# Sequence changes in a minibinder against a DUF4276 family protein

The target was a DUF4276 family protein from Candidatus Chloroploca.

Target sequence: MITVIVEGPGEQAIIPILARRTLAESVRIKCVNASGKANIIRRVRGFEDTLRRLHALGEQRFIILMDGDTTFEPYQSLTQEYLDMPRRATVIANELRVSVVVCWAKIETESWLIAGLAPGCTYCRLARVPAGSANTEHTPPDPKRWLKAQLRQNYTEHVQQCLATHVDLELARQRNASFATFCTHL

Starting binder sequence: MTEEEKEKAIAKINEKYRKAAKLLIEAYEELKAEGKATPENKKFFKEAGRALINNFIAKVQEVLS

Backbone model:
């Protein structure tokens, strides 16, 4: 079993689908919604306490999925707590004798969905999607807003799951290196 | 690399990027205090912050690969 700790309900909707499709196996994927970046990165009762609790229940493999977005005031992702995540992950992995990997979604997980949209696709009530960027880690700069503009319906959990089900995973890995890297840890 | 060498390299990366992030934040806060947080200046600092984080991630991934 692999447990992926995520920042919000959007990631919780899409990550289990993308991961199961990538593995093409019956490996159990569990997604834990931390309900905000602050709940992951804080030094007191942050992700380490979650890992200790889950490890006490027998879990051995963890991925901490962070977004790379700086749209929430330009410096939230520049805090000491955030920048210290790789060292903190190494420390807790050694303490518990478990696998802990920090991964980033560049710019955010919507960038991964966009990377897998073939030109002209219309599934999930998308408008006819134009030719996309060869590198979605940078373009579009506001992936969620861009993706919402391509929809003929509200951006609900059902739509997020539909997109995660239908996007082209090979194309997504080619167009978004952070997704390719995440897949190597599954 | 040994696990000890990786830990030392990560610590050096953390210190470098902590200092860079502090300088970027201070520059933005000074601009904002002067009433100059225009849409174009916000875009510049957003792009600079994103570049800094991307470089940080790349350096960490080089060590851990």
């Amino acid at each position: 079993m692999i447990t992926v700790i995520v920042e919000g309900p959007g990631e919780q909707a899409i990550i289990p689908i993308l991961a199961r499709r990538t593995l093409a196996e019956s490996v159990r994927i569990k997604c834990v919604n931390a309900s905000g970046k602050a709940n992951i990165i804080r030094r007191v009762r942050g992700f380490e306490d979650t890992l200790r609790r889950l490890h006490a229940l027998g879990e051995q493999r963890f991925i901490i999925l962070m977004d790379g977005d700086t749209t929430f005031e330009p410096y939230q992702s520049l805090t000491q707590e955030y920048l210290d995540m790789p060292r903190r992950a190494t420390v807790i992995a050694n303490e518990l004798r478990v696998s802990v990997v920090v991964c980033w979604a560049k710019i955010e997980t919507e960038s991964w969905l966009i990377a897998g949209l073939a030109p002209g696709c219309t599934y999930c009530r998308l408008a006819r999607v134009p030719a996309g960027s060869a590198n979605t880690e940078h373009t579009p700069p506001d992936p969620k807003r861009w993706l919402k503009a391509q929809l003929r319906q509200n951006y609900t959990e059902h739509v997020q799951q539909c997109l995660a089900t239908h996007v082209d995973l090979e194309l997504a890995r080619q167009r978004n290196a952070s997704f390719a890297t995440f897949c190597t840890h599954l | 690399m040994t696990e000890e060498e990786k830990e030392k390299a990560i610590a050096k990366i953390n210190e470098k990027y902590r200092k860079a992030a502090k300088l970027l934040i201070e520059a933005y806060e000074e601009l904002k205090a002067e009433g100059k947080a225009t849409p174009e200046n916000k875009k510049f600092f957003k792009e600079a912050g994103r570049a800094l984080i991307n470089n940080f991630i790349a350096k960490v991934q080089e060590v851990l690969s």

Every structure and binding outcome here came from prediction, and none was measured.

## Trial 1: K32L+G49L

For the binder in complex with the target, K32L+G49L was predicted to be affinity-neutral. K32, on the binder's first helix, had only grazed target E73, and leucine there found no lasting partner. On the second helix, G49L traded a faint contact with target L78 for one with T79. Neither leucine engaged the target much, and the starting design remained the incumbent.

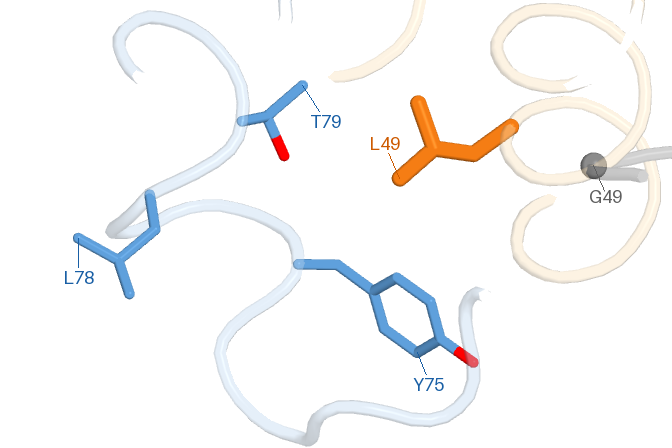
G49L near target Y75, L78 and T79, with the old residue in gray, the new in orange and the target's in blue. Dashes in these pictures mark polar contacts in a single prediction; the text counts only contacts that most of the models share.

## Trial 2: I25M+R50Y

In mutant I25M+R50Y, predicted binding was greatly diminished. Binder I25 had rested against target Y75 and L78, while binder R50 had lain against target I107 and hydrogen-bonded to the P141 backbone. The mutant could not be placed reliably on the target, so neither change could be singled out, and both were dropped.

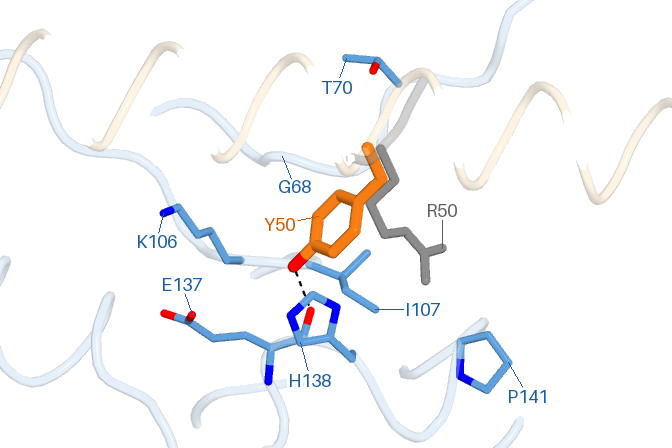
R50Y among target residues including T70, I107, H138 and P141.

## Trial 3: I25Y+F45Y

What I25Y+F45Y did was sharply reduce modelled binding. Beforehand, binder I25 had met target Y75 and L78, and binder F45 had just brushed target P74. The tyrosines may have brought more bulk or polarity than this patch could accept, but no trustworthy complex emerged to show it. The incumbent stood.

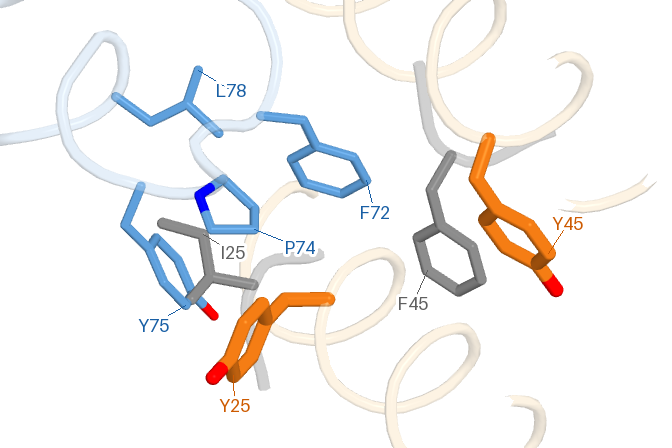
I25Y+F45Y beside target F72, P74, Y75 and L78.

## Trial 4: V60Y

The V60Y variant was computed to be affinity-neutral. Valine, on the binder's second helix, had touched target P86. Tyrosine kept that contact, reached target V102 and W104, and hydrogen-bonded to the V102 backbone, while binder L64 settled against target V101, T181 and H185. There seemed to be room for a ring, but the added contacts brought no clear benefit, and valine stayed.

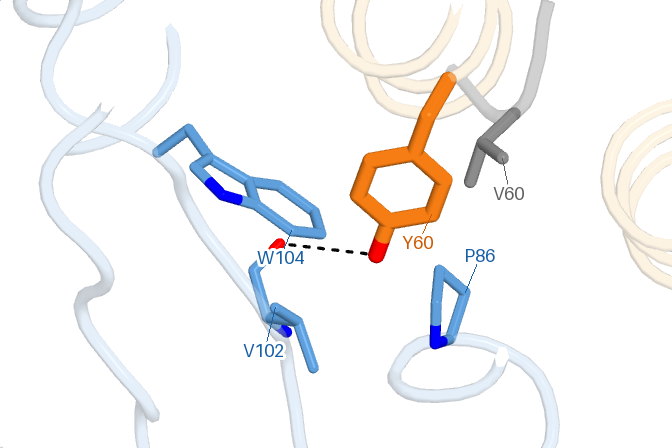
V60Y with target P86, V102 and W104.

## Trial 5: N14T+F56Y

Mutant N14T+F56Y showed diminished binding in the prediction. N14, on the binder's first helix, had hydrogen-bonded to the backbone of target L83, and F56, on the second, had covered target L83 and P86. Threonine suits helices poorly, and a tyrosine hydroxyl can be costly on a nonpolar surface. Without a dependable structure, either explanation was conjecture. The pair was discarded.

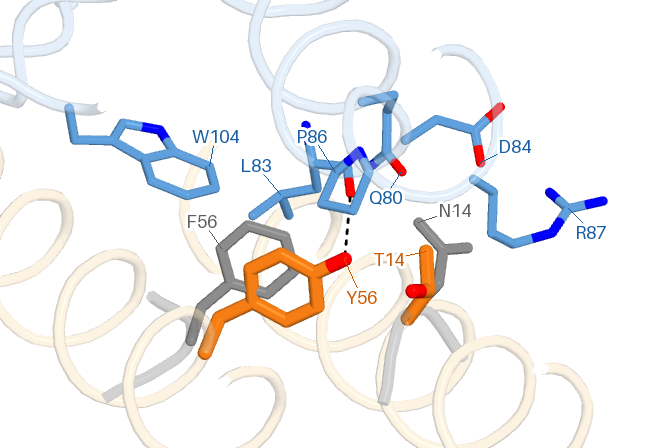
N14T+F56Y near target residues including L83, D84, P86 and W104.

## Trial 6: K32R

K32R basically left predicted binding as it was. The binder's lysine had been marginally in reach of target E73, and arginine, despite keeping the positive charge, made no persistent contact. The position appeared peripheral in this design, and the change was not kept.

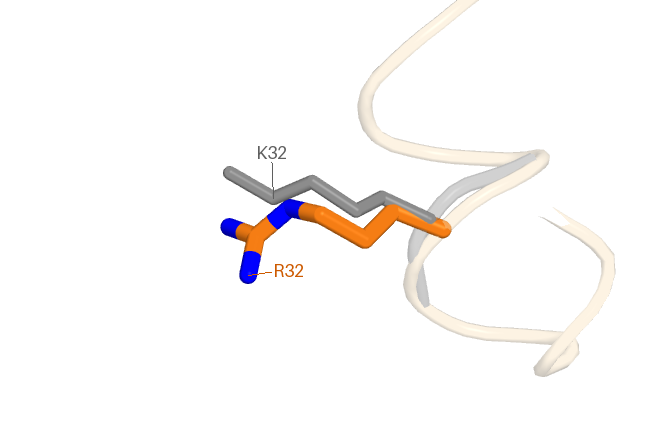
K32R, with the old binder laid onto the new pose and no target residue near enough to draw.

## Trial 7: N54Y

In the modelled complex, N54Y was an affinity-enhancing change. Asparagine, on the binder's second helix, had scarcely reached target K106 and H138. Tyrosine packed against target K106, E137 and H138 and hydrogen-bonded to the E137 backbone. Farther off, binder K32 gained a salt bridge with target E73.

The longer side chain probably bridged a gap, offering a flat ring to the lysine chain and histidine while still carrying a polar tip. The N54Y design became the incumbent.

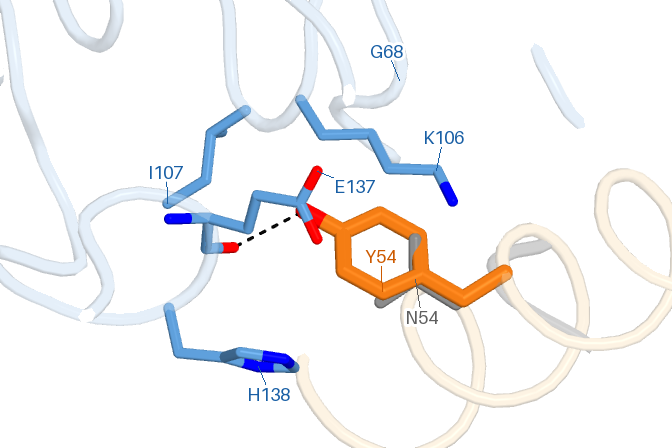
N54Y with target G68, K106, I107, E137 and H138.

## Trial 8: I25L

With I25L, computed binding was diminished. Isoleucine had touched target Y75 and L78, whereas leucine held only Y75. Contacts also disappeared between binder A21 and target L78, binder Y28 and target E73, and binder K46 and target T70. As the two side chains are isomers, their different branching may have altered how the helices sat. I25 was retained.

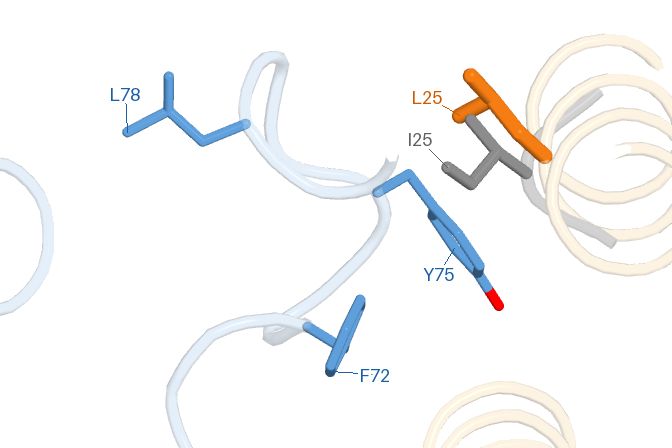
I25L beside target F72, Y75 and L78.

## Trial 9: V60D

What V60D did was severely reduce expected binding. The binder's valine had leaned on target P86, and with aspartate no credible bound arrangement was found. Since the much larger tyrosine had been tolerated, the likely problem was placing a charge against a nonpolar surface. The change was rejected.

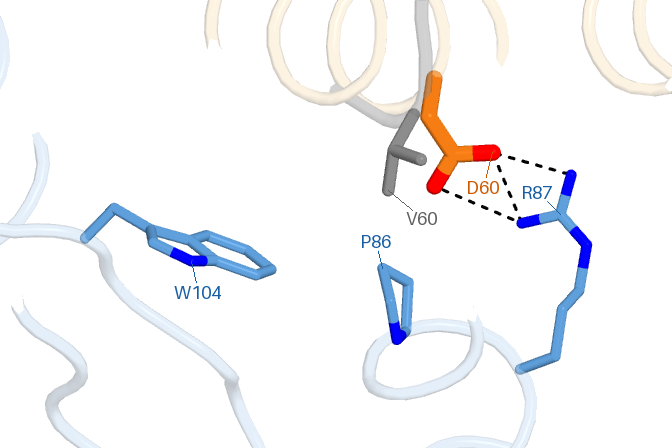
V60D near target P86, R87 and W104.

## Trial 10: Y54D

Y54D was predicted to be an affinity-reducing change. Aspartate gave up the binder tyrosine's packing and its hydrogen bond to the target E137 backbone, and merely skimmed target K106 and H138. The original asparagine had behaved similarly, suggesting that reach and surface mattered more here than a negative charge near the target's lysine. Y54 stayed.

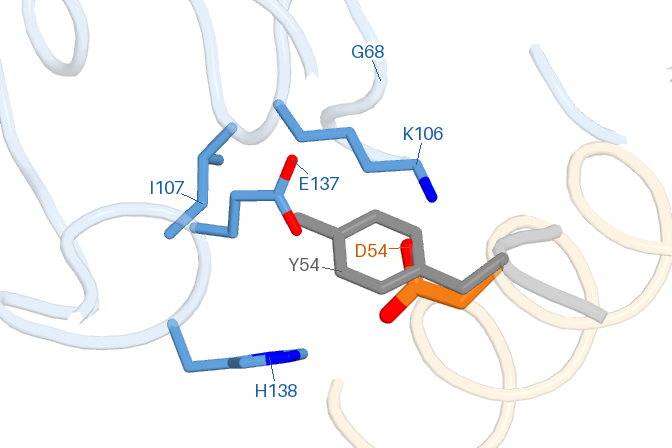
Y54D with target G68, K106, I107, E137 and H138.

## Trial 11: E7A+N14S

In mutant E7A+N14S, predicted binding was greatly enhanced. Binder E7 had lightly touched target T90 and N94, and alanine kept only a faint contact with T90. In the incumbent, binder N14 had hydrogen-bonded to target D84, and serine bonded to both D84 and the L83 backbone.

Along the same helix, binder A11 now met target R87, and binder R18 gained packing on target L83 and a backbone hydrogen bond with Q80. Meanwhile, binder A21 and I25 let go of target L78, and binder Y28 left target E73. Smaller side chains may have let the helix reseat itself, though neither change was tested alone. Both joined N54Y in the new incumbent.

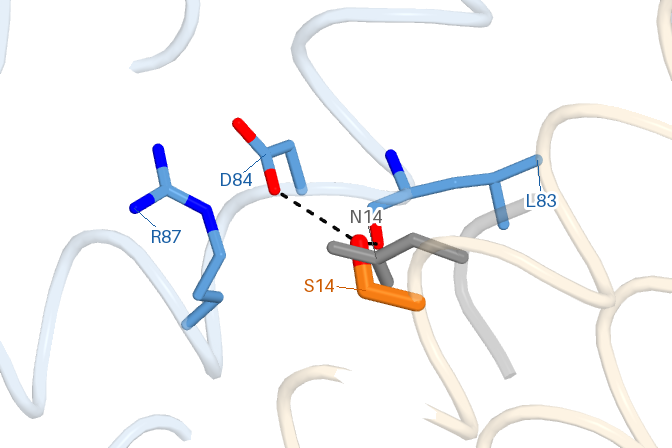
N14S beside target L83, D84 and R87.

## Trial 12: I25Q

For the bound complex, I25Q was modelled as affinity-neutral. Binder I25 had by now come to rest on target T79. Glutamine instead lay against target P74 and Y75 and hydrogen-bonded to the P74 backbone. These loop contacts plausibly made up for the lost one, so the position did not seem to require a nonpolar residue in this design. The incumbent was unchanged.

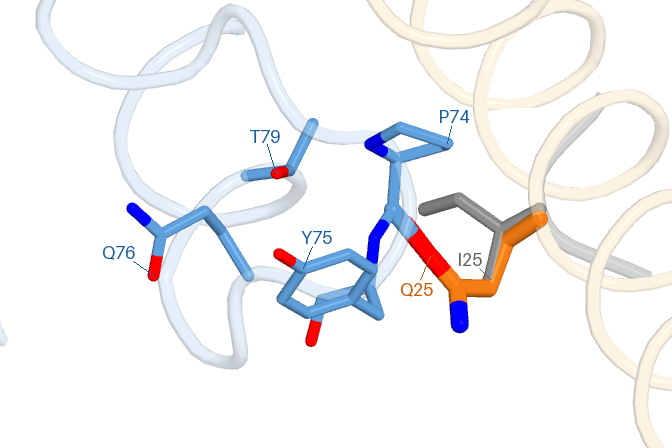
I25Q with target P74, Y75, Q76 and T79.

## Trial 13: A21K+R50N

What A21K+R50N did was reduce predicted binding by a wide margin. Binder A21 had sat just within reach of target T79, Q80 and L83, and binder R50 had pressed on target T70. Lysine may have crowded the target helix, or asparagine may have been too short, but the variant's placement was too uncertain to tell. Neither was carried forward.

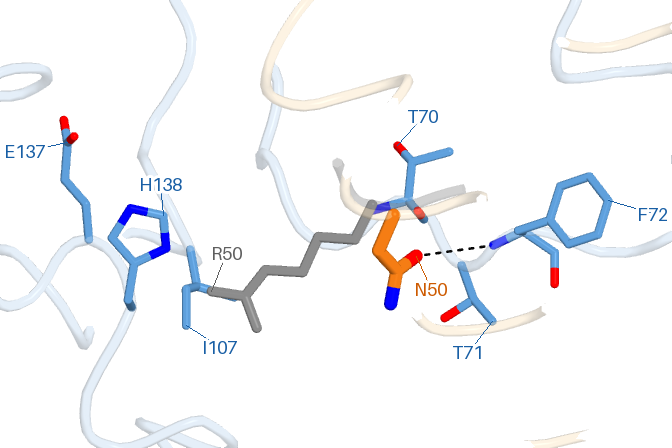
R50N among target residues including T70, F72, I107 and H138.

## Trial 14: A11I+R50N

Mutant A11I+R50N had diminished binding in the model. At binder position 11, isoleucine touched target R87 as alanine had. At position 50, asparagine lost the packing on target T70 and only grazed T71 and E73.

Binder S14 also lost its hydrogen bond to target D84, and binder I10 and I25 parted from target R87 and T79, respectively. New contacts, including a salt bridge from binder K46 to target E73, apparently did not compensate. The loss could not be assigned to either change, and the incumbent held.

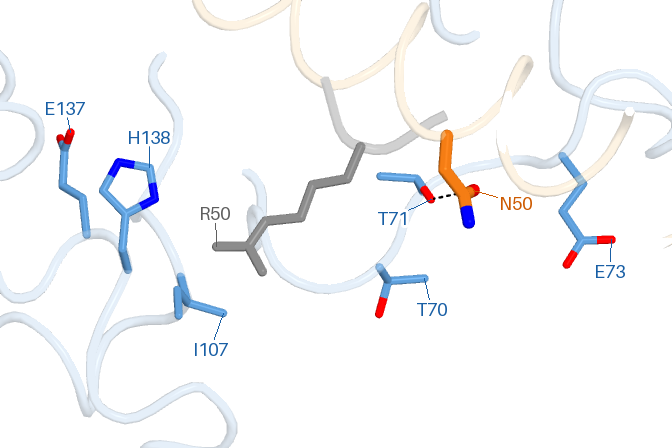
R50N near target residues including T70, T71 and E73.

## Trial 15: A7E+R18I

A7E+R18I left computed binding essentially as it was. The binder's restored glutamate touched target T90 and hydrogen-bonded to N94. Isoleucine kept binder R18's packing on target Q80 and L83 but lost its salt bridge with D84, while removing a positive charge from beside target R43 and R87.

Gains and losses may have cancelled. The result hinted that alanine at binder position 7 was dispensable, although R18I could have masked a cost. The pair was not adopted.

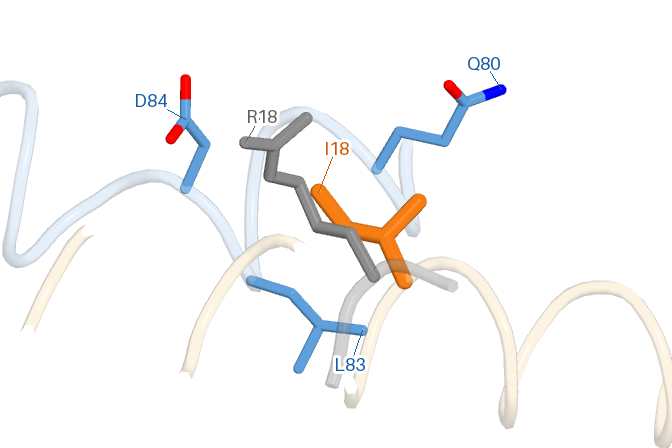
R18I beside target Q80, L83 and D84.

## Trial 16: F56R

F56R was predicted to be a strongly affinity-reducing change. The binder's phenylalanine had lain across target L83 and P86, and the arginine variant yielded no reliable complex. That nonpolar patch probably could not repay the cost of stripping water from a charged group. F56 stayed.

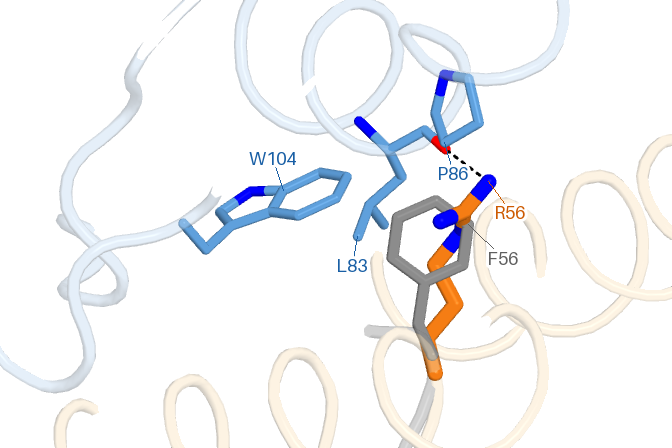
F56R with target L83, P86 and W104.

## The final design: E7A+N14S+N54Y

The best design overall was the incumbent from trial 11, which was predicted to bind far better than the starting binder.

Final binder sequence: MTEEEKAKAIAKISEKYRKAAKLLIEAYEELKAEGKATPENKKFFKEAGRALIYNFIAKVQEVLS

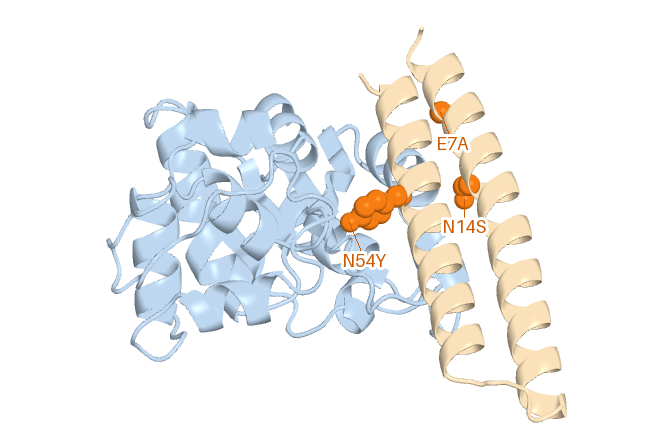
The final complex, with the target in pale blue, the binder in pale orange and the E7A+N14S+N54Y side chains as orange spheres.

## What the predictions favored

On the binder's second helix, the predictions favored a nonpolar face, with I53, F56, I57 and V60 covering target Y82, L83, P86, W104 and K106. Beside it, tyrosine at binder position 54 reached target H138 and the E137 backbone, and was the only improvement traced to a single change.

On the first helix, the best design paired small residues at 7 and 14, with serine hydrogen-bonding to target L83 and D84. Binder I10 and A11 packed against target R87, and binder R18 against target Q80, L83 and D84. Binder position 25 accepted isoleucine or, in the final design, glutamine, while leucine had fared worse earlier.

The predictions argued against charge at binder positions 56 and 60, and against short polar side chains at 54. They also supported keeping binder R50 against target T70, since every variant replacing it did worse, though always alongside another change.